Student: The target is a Vibrio adhesin, possibly just one domain: MLFYREVTMKYALLVTALIGFPALSSTTLTISCAEYGSDRYTYGATVTDTLLTYNENHNGNVTKGTSKVISIEQKPNYLRFITEEKGYNSVSKNVYELKDKVLTMNTVSTQGGEVIFSGGGQMSNACVVF

The starting nanobody is: QVQLQESGGGLVQAGGSLRLSCTTSGFTSSDYTLSWFRQAPGEEREFVGAIIVKKGYTDYADSVKGRFTISRDNAKNTFYLQMNSLKTEDTAVYYCAASRRPFADVSDPDRYAYWGQGTQVTVSS

A model of the two together, with the target as the first chain:
């Protein structure tokens, strides 16, 4: 998209918006989970229609990572997104769901088409989306 | 609290074998990925291998495939690294690590919340 011709670009953007392509730009959502549980768990993330970037803390022990987002759905007081990670010999799909401040994640991992792991549950009950 | 403690390090001649142990405690109800990493002085921490929880699937760095084997004794909450055909380049501090995320990207140290203190392995020529 060329910004040099502002008048032309304005018309192109208006026409695109009028024909109902809501994904003209990715929206970045921020998930923030306050301290939760006896291990003082915190979670912070940004989510777009293509990428999850996150950090976690368990009693001062920090972990972080990125994952490809393959779907995302947002409604008032509700967020659901699915990430996919390819590892050395496996693929994992993670379903995240945030409703009423409760964030859950459930994972299915496969290797050569065979399920090698299935599990998950509540990550926190102190979460918000911005 | 999750705690990890390595043992079994020491001095061994090249071509020899050594078994490291990682005793785990404080795991509540979450599934974990358990891994070995190693670090030589002045080097970055290097992935050695992992056991992916539940079915005991394993994954190894190319540099150790066929020589090192990871196993788990669930009854003893202990995780092992059997090292065979040791080489001088295997000299390092060996760490066990645990992640609450059962993800496929086991080689990334940033995915591990819990680490042992390390045990020295020295392979002499």
């Amino acid at each position: 998209m060329l910004f040099y011709r502002e008048v032309t670009m304005k018309y192109a953007l208006l026409v695109t918006a009028l024909i109902g392509f809501p994904a003209l730009s990715s929206t970045t959502l921020t998930i923030s989970c306050a301290e939760y549980g006896s291990d003082r768990y915190t979670y912070g993330a940004t989510v777009t229609d293509t990428l999850l970037t996150y950090n976690e803390n368990h009693n001062g022990n920090v972990t972080k990572g990125t994952s490809k987002v393959i779907s995302i759905e947002q409604k008032p007081n509700y967020l659901r997104f699915i990430t996919e990670e390819k590892g050395y010999n496996s693929v994992s799909k993670n379903v995240y769901e945030l409703k009423d401040k409760v964030l859950t994640m459930n994972t299915v991992s496969t290797q050569g088409g065979e399920v090698i792991f299935s599990g998950g549950g509540q990550m926190s009950n102190a979460c918000v989306v911005f | 609290q999750v705690q990890l403690q390595e043992s079994g390090g020491g001095l061994v001649q090249a071509g020899g074998s050594l078994r490291l142990s990682c005793t785990t405690s404080g795991f509540t109800s979450s599934d974990y990925t358990l891994s070995w990493f190693r670090q030589a002085p002045g080097e970055e921490r290097e992935f050695v291998g992992a056991i992916i929880v539940k079915k005991g699937y394993t994954d190894y760095a190319d540099s150790v495939k066929g020589r090192f084997t990871i196993s788990r004794d669930n009854a003893k909450n202990t995780f092992y690294l059997q090292m065979n055909s040791l080489k001088t380049e295997d000299t390092a501090v060996y760490y066990c690590a645990a992640s609450r995320r059962p993800f496929a990207d086991v080689s990334d140290p940033d995915r591990y919340a819990y680490w042992g203190q390390g045990t020295q392995v020295t392979v002499s020529s």

Where do they meet?

Tutor: Mostly along target strands, through the nanobody's CDR2 and CDR3 loops. The target offers hydrophobic Ile116 and Phe117, acidic Glu56 and Glu85, and a loop bearing Tyr88. Numbering runs sequentially along each chain, without an antibody scheme. All structures and binding outcomes here are computed predictions, not assay results. Each variant is made from, and compared with, the incumbent, the best nanobody so far.

Student: What about lysine 55 to glutamine, aspartate 59 to asparagine, arginine 101 to phenylalanine and alanine 113 to glutamine?

Tutor: That variant is expected to reduce affinity. It has no reliable pose, so its contacts are unknown. Binder Arg101 forms a salt bridge with target Glu56, which phenylalanine cannot do, but any of the edits could be responsible.

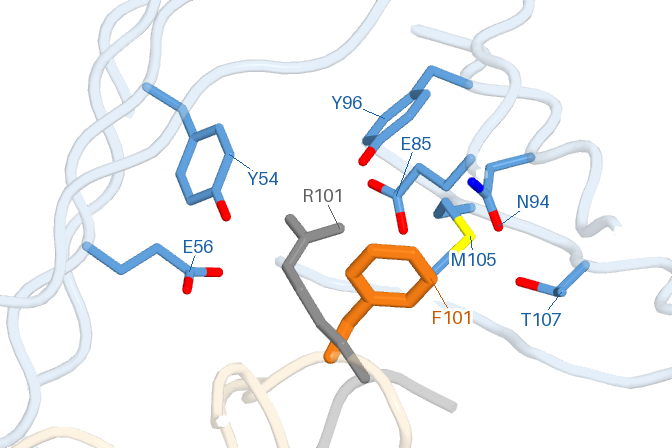
Arginine 101 to phenylalanine near target Tyr54 and Glu56, with the old side chain gray, the new orange and target residues blue. Only one of the repeated predictions is pictured each time, with dashes for its possible hydrogen bonds; the discussion ignores those that don't recur across predictions.

Student: Proline 102 to methionine, with tyrosine 114 to arginine?

Tutor: Reduced affinity is expected, with no dependable placement. Binder Pro102 rests against target Phe117, and its rigid ring may also shape CDR3.

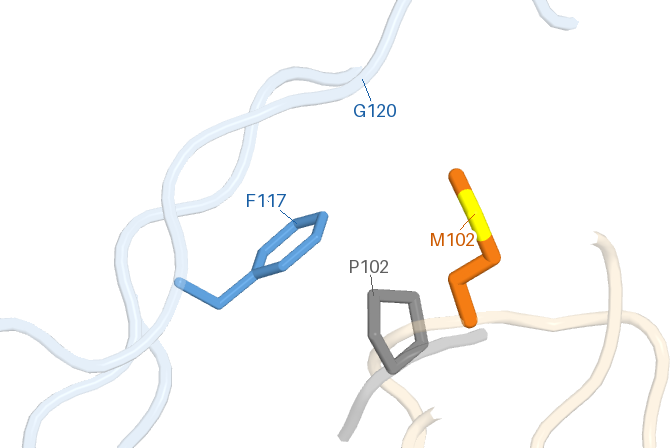
Proline 102 to methionine, beside target Phe117 and Gly120.

Student: Aspartate 31 to glutamate and tyrosine 57 to tryptophan?

Tutor: The pair is expected to reduce affinity. Binder Tyr57 hydrogen-bonds to target Glu114. Tryptophan is bulkier and lacks the hydroxyl, though the uncertain pose leaves the cause open.

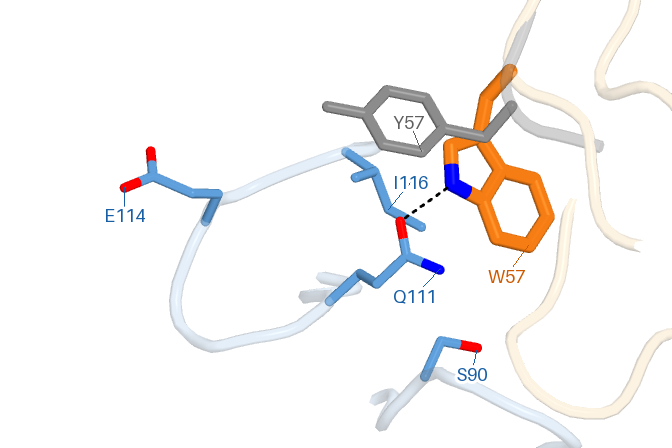
Tyrosine 57 to tryptophan, near target Gln111, Glu114 and Ile116.

Student: Tyrosine 57 to phenylalanine, arginine 111 to valine, alanine 113 to threonine and tyrosine 114 to glutamine?

Tutor: These are expected to reduce affinity, and no clear pose emerges. Binder Arg111 pairs with target Glu85 and hydrogen-bonds to the target's Thr66 backbone. Valine's side chain can do neither, which may contribute.

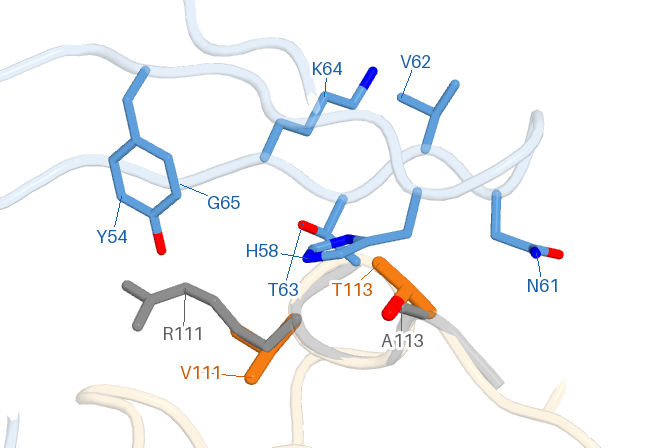
Arginine 111 to valine and alanine 113 to threonine, overlaid on the incumbent's pose near target Thr63 and Gly65.

Student: Phenylalanine 103 to tyrosine, plus tyrosine 114 to glutamate?

Tutor: Again, affinity is expected to fall. Both original residues only graze the target, and the variant cannot be placed reliably, so contacts don't explain this.

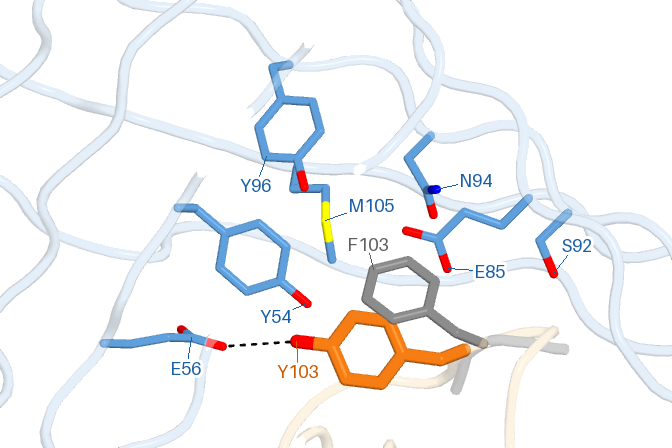
Phenylalanine 103 to tyrosine, near target Glu85, Ser92 and Asn94.

Student: Suppose phenylalanine 103 to tyrosine comes with aspartate 59 to phenylalanine, arginine 111 to asparagine and tyrosine 112 to leucine?

Tutor: That is also expected to reduce affinity. The pose is unresolved, but plausible costs are binder Asp59's hydrogen bond to target Asn89 and binder Arg111's salt bridge.

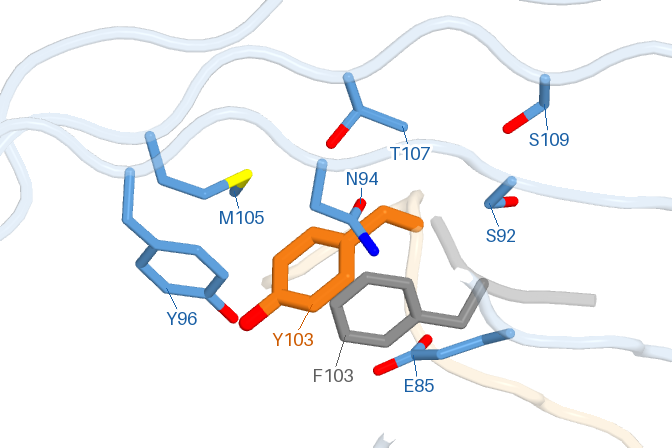
Phenylalanine 103 to tyrosine, near target Ser92, Tyr96 and Thr107.

Student: Aspartate 59 to tyrosine and tyrosine 114 to methionine?

Tutor: The prediction is reduced affinity, without a trustworthy pose. A large ring may fit poorly where the binder's small aspartate meets target Tyr88 and Asn89.

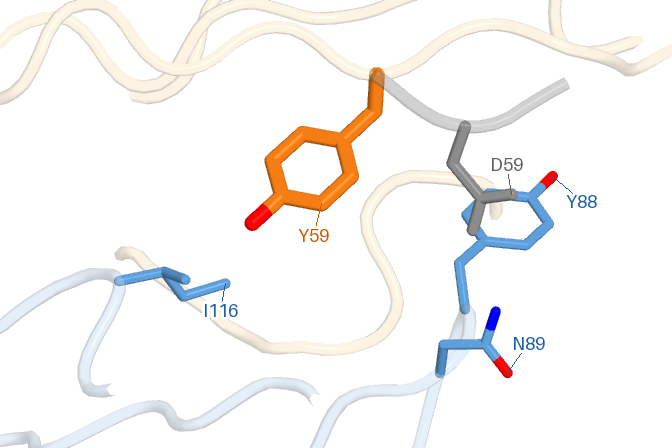
Aspartate 59 to tyrosine, beside target Tyr88 and Asn89.

Student: Lysine 55 to isoleucine, arginine 100 to glutamine, arginine 101 to valine and alanine 113 to histidine?

Tutor: Together they are expected to reduce affinity. The binder's arginines pair with target Asp39 and Glu56, so losing positive charge probably hurts, although the new contacts are uncertain.

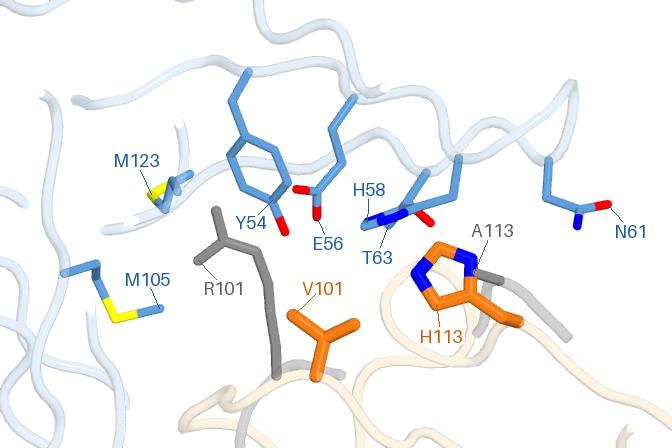
Arginine 101 to valine and alanine 113 to histidine, near target Glu56 and His58.

Student: Aspartate 31 to methionine with arginine 111 to histidine?

Tutor: Expect reduced affinity, with no settled pose. Binder Asp31 hardly reaches the target, so suspicion falls on the histidine, a shorter, mostly neutral substitute for the partner of target Glu85.

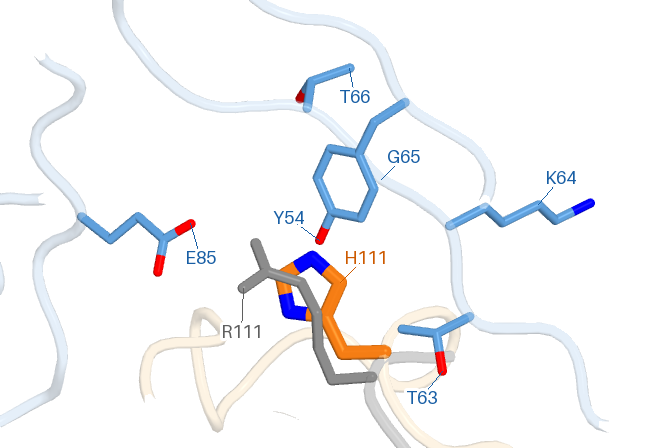
Arginine 111 to histidine, near target Gly65, Thr66 and Glu85.

Student: Arginine 101 to histidine and phenylalanine 103 to arginine?

Tutor: Affinity is expected to stay about the same, so the incumbent remains. Binder His101 hydrogen-bonds to target Glu56 in place of a salt bridge, and binder Arg100 loses target Asp39. The new Arg103 may compensate by pairing with target Glu85 and hydrogen-bonding to target Tyr54 and Tyr96.

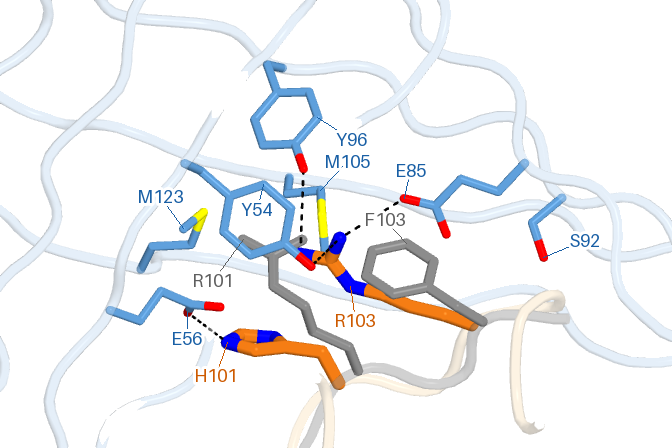
Phenylalanine 103 to arginine and arginine 101 to histidine, near target Tyr54, Glu56 and Glu85.

Student: Tyrosine 57 to asparagine, aspartate 105 to proline, valine 106 to threonine and serine 107 to tyrosine?

Tutor: This variant is expected to enhance affinity and becomes the incumbent. Binder Tyr107 lies against target Tyr88, whereas serine made no lasting contact. Binder Asn57 hydrogen-bonds to target Gln111 instead of Glu114, while the new proline and threonine only brush the target. The aromatic contact may help, but no edit is isolated.

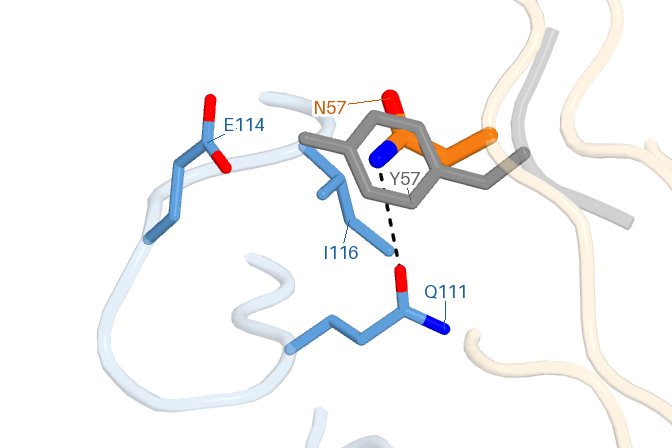
Tyrosine 57 to asparagine, near target Gln111, Glu114 and Ile116.

Student: Aspartate 59 to alanine and arginine 111 to histidine?

Tutor: They are expected to reduce affinity sharply, leaving no credible pose. They probably weaken polar attachments to target Asn89 and Glu85 at once.

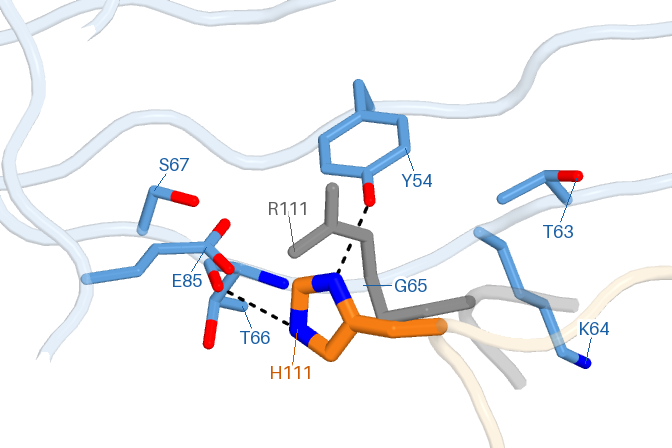
Arginine 111 to histidine, near target Tyr54, Gly65 and Glu85.

Student: Isoleucine 52 to leucine, with asparagine 57 to tyrosine?

Tutor: Enhanced affinity is expected, and both edits carry forward. Binder Leu52 meets target Phe117 rather than Ile116. The restored Tyr57 leans on target Ile116 and Glu114 and hydrogen-bonds to the latter. Perhaps the earlier gain came despite the asparagine.

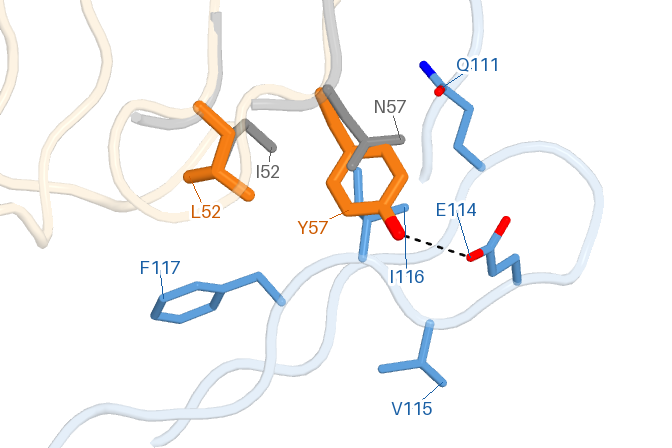
Asparagine 57 to tyrosine and isoleucine 52 to leucine, near target Glu114, Ile116 and Phe117.

Student: Aspartate 31 to valine, leucine 52 to isoleucine, arginine 100 to tyrosine and proline 105 to asparagine?

Tutor: A large reduction in affinity is expected. Binder residue 52 loses target Phe117, and binder Asp59 loses a hydrogen bond to target Ser90. Yet the new tyrosine and asparagine still touch target His58 and Glu85, so contacts only partly explain the drop.

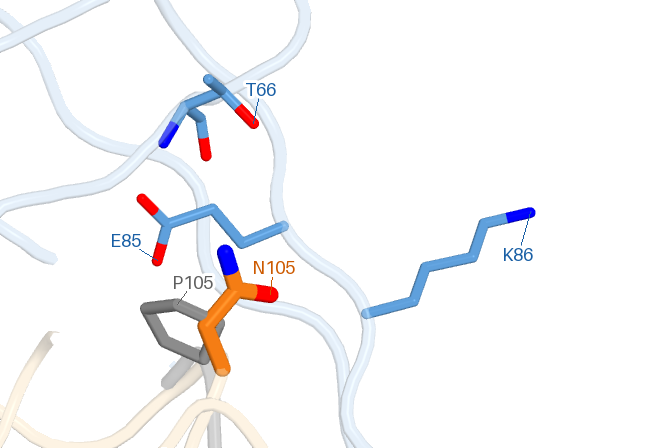
Proline 105 to asparagine, near target Thr66, Glu85 and Lys86.

Student: Aspartate 59 to leucine, arginine 101 to valine, threonine 106 to lysine and arginine 111 to glycine?

Tutor: These are expected to reduce affinity greatly. The nanobody shifts, losing the arginines' salt bridges to target Glu56 and Glu85 and the aspartate's hydrogen bonds around target Asn89. The replacements make little contact, suggesting those polar groups hold the pose.

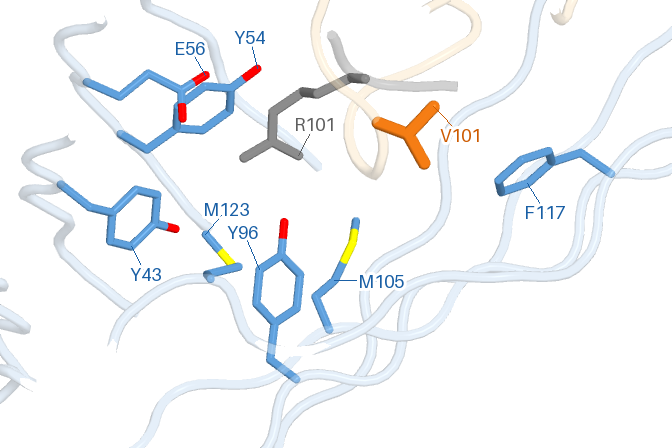
Arginine 101 to valine, near target Tyr54, Glu56 and Tyr96.

Student: Leucine 52 to phenylalanine and tyrosine 57 to phenylalanine?

Tutor: This pair is expected to enhance affinity greatly, giving a new incumbent. Both rings press on target Ile116, as does binder Lys55, which gains a hydrogen bond to the target's Val115 backbone. Better hydrophobic burial may outweigh the lost hydrogen bonds, including the one to target Glu114. Neither edit earns sole credit, and binder Phe57 also appeared in an earlier losing combination.

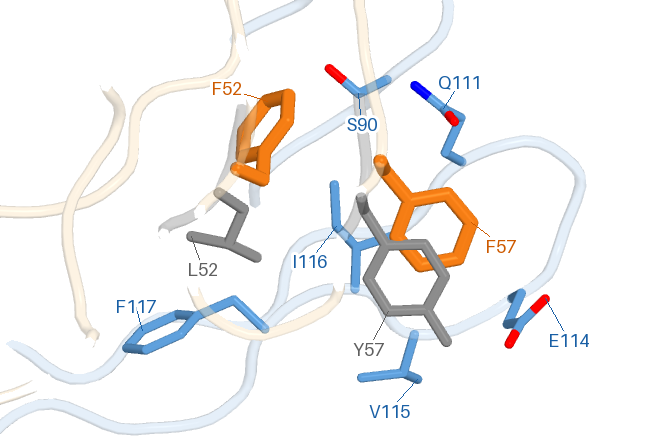
Tyrosine 57 to phenylalanine and leucine 52 to phenylalanine, near target Glu114, Ile116 and Phe117.

Student: Arginine 100 to leucine and alanine 104 to lysine?

Tutor: Affinity is expected to drop steeply, and the pose becomes uncertain. In the incumbent, binder Arg100 forms a salt bridge with target Glu56, which leucine cannot keep. Binder Ala104 nestles against target Glu85, Lys86 and Val91, where lysine may be too long.

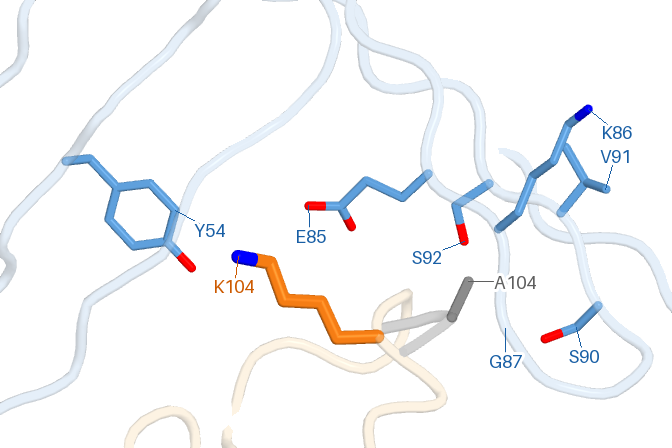
Alanine 104 to lysine, overlaid on the incumbent's pose near target Glu85, Lys86 and Val91.

Student: Which design comes out best?

Tutor: The incumbent, with far higher expected affinity than the start. Its net edits are isoleucine 52 to phenylalanine, tyrosine 57 to phenylalanine, aspartate 105 to proline, valine 106 to threonine and serine 107 to tyrosine: QVQLQESGGGLVQAGGSLRLSCTTSGFTSSDYTLSWFRQAPGEEREFVGAIFVKKGFTDYADSVKGRFTISRDNAKNTFYLQMNSLKTEDTAVYYCAASRRPFAPTYDPDRYAYWGQGTQVTVSS

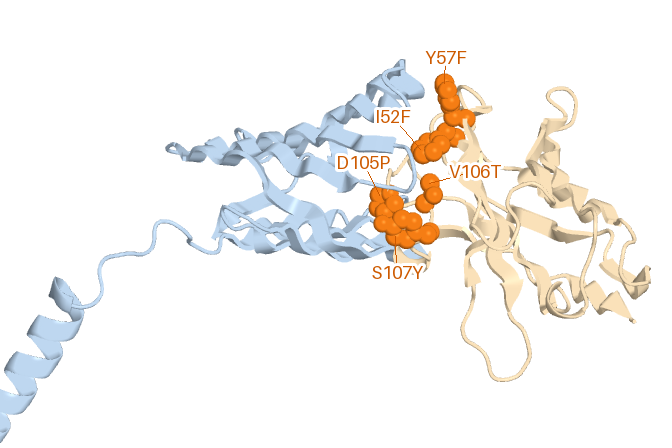
The final complex, target pale blue and binder pale orange, with side chains differing from the start as orange spheres.

Student: So what does this target want?

Tutor: The predictions favor aromatic rings at binder positions 52 and 57 over target Ile116, and tyrosine at 107 against target Tyr88. They favor binder Arg100 and Arg101 facing target Glu56, and binder Arg111 facing target Glu85. They also favor keeping the binder's compact Asp59, Pro102 and Ala104.

Avoid stripping those positive charges: the only tolerated loss came with a new arginine nearby. Every variant replacing binder Asp59, Arg100, Arg111 or Tyr114 is predicted to bind more weakly, although each carries other edits that may share the blame.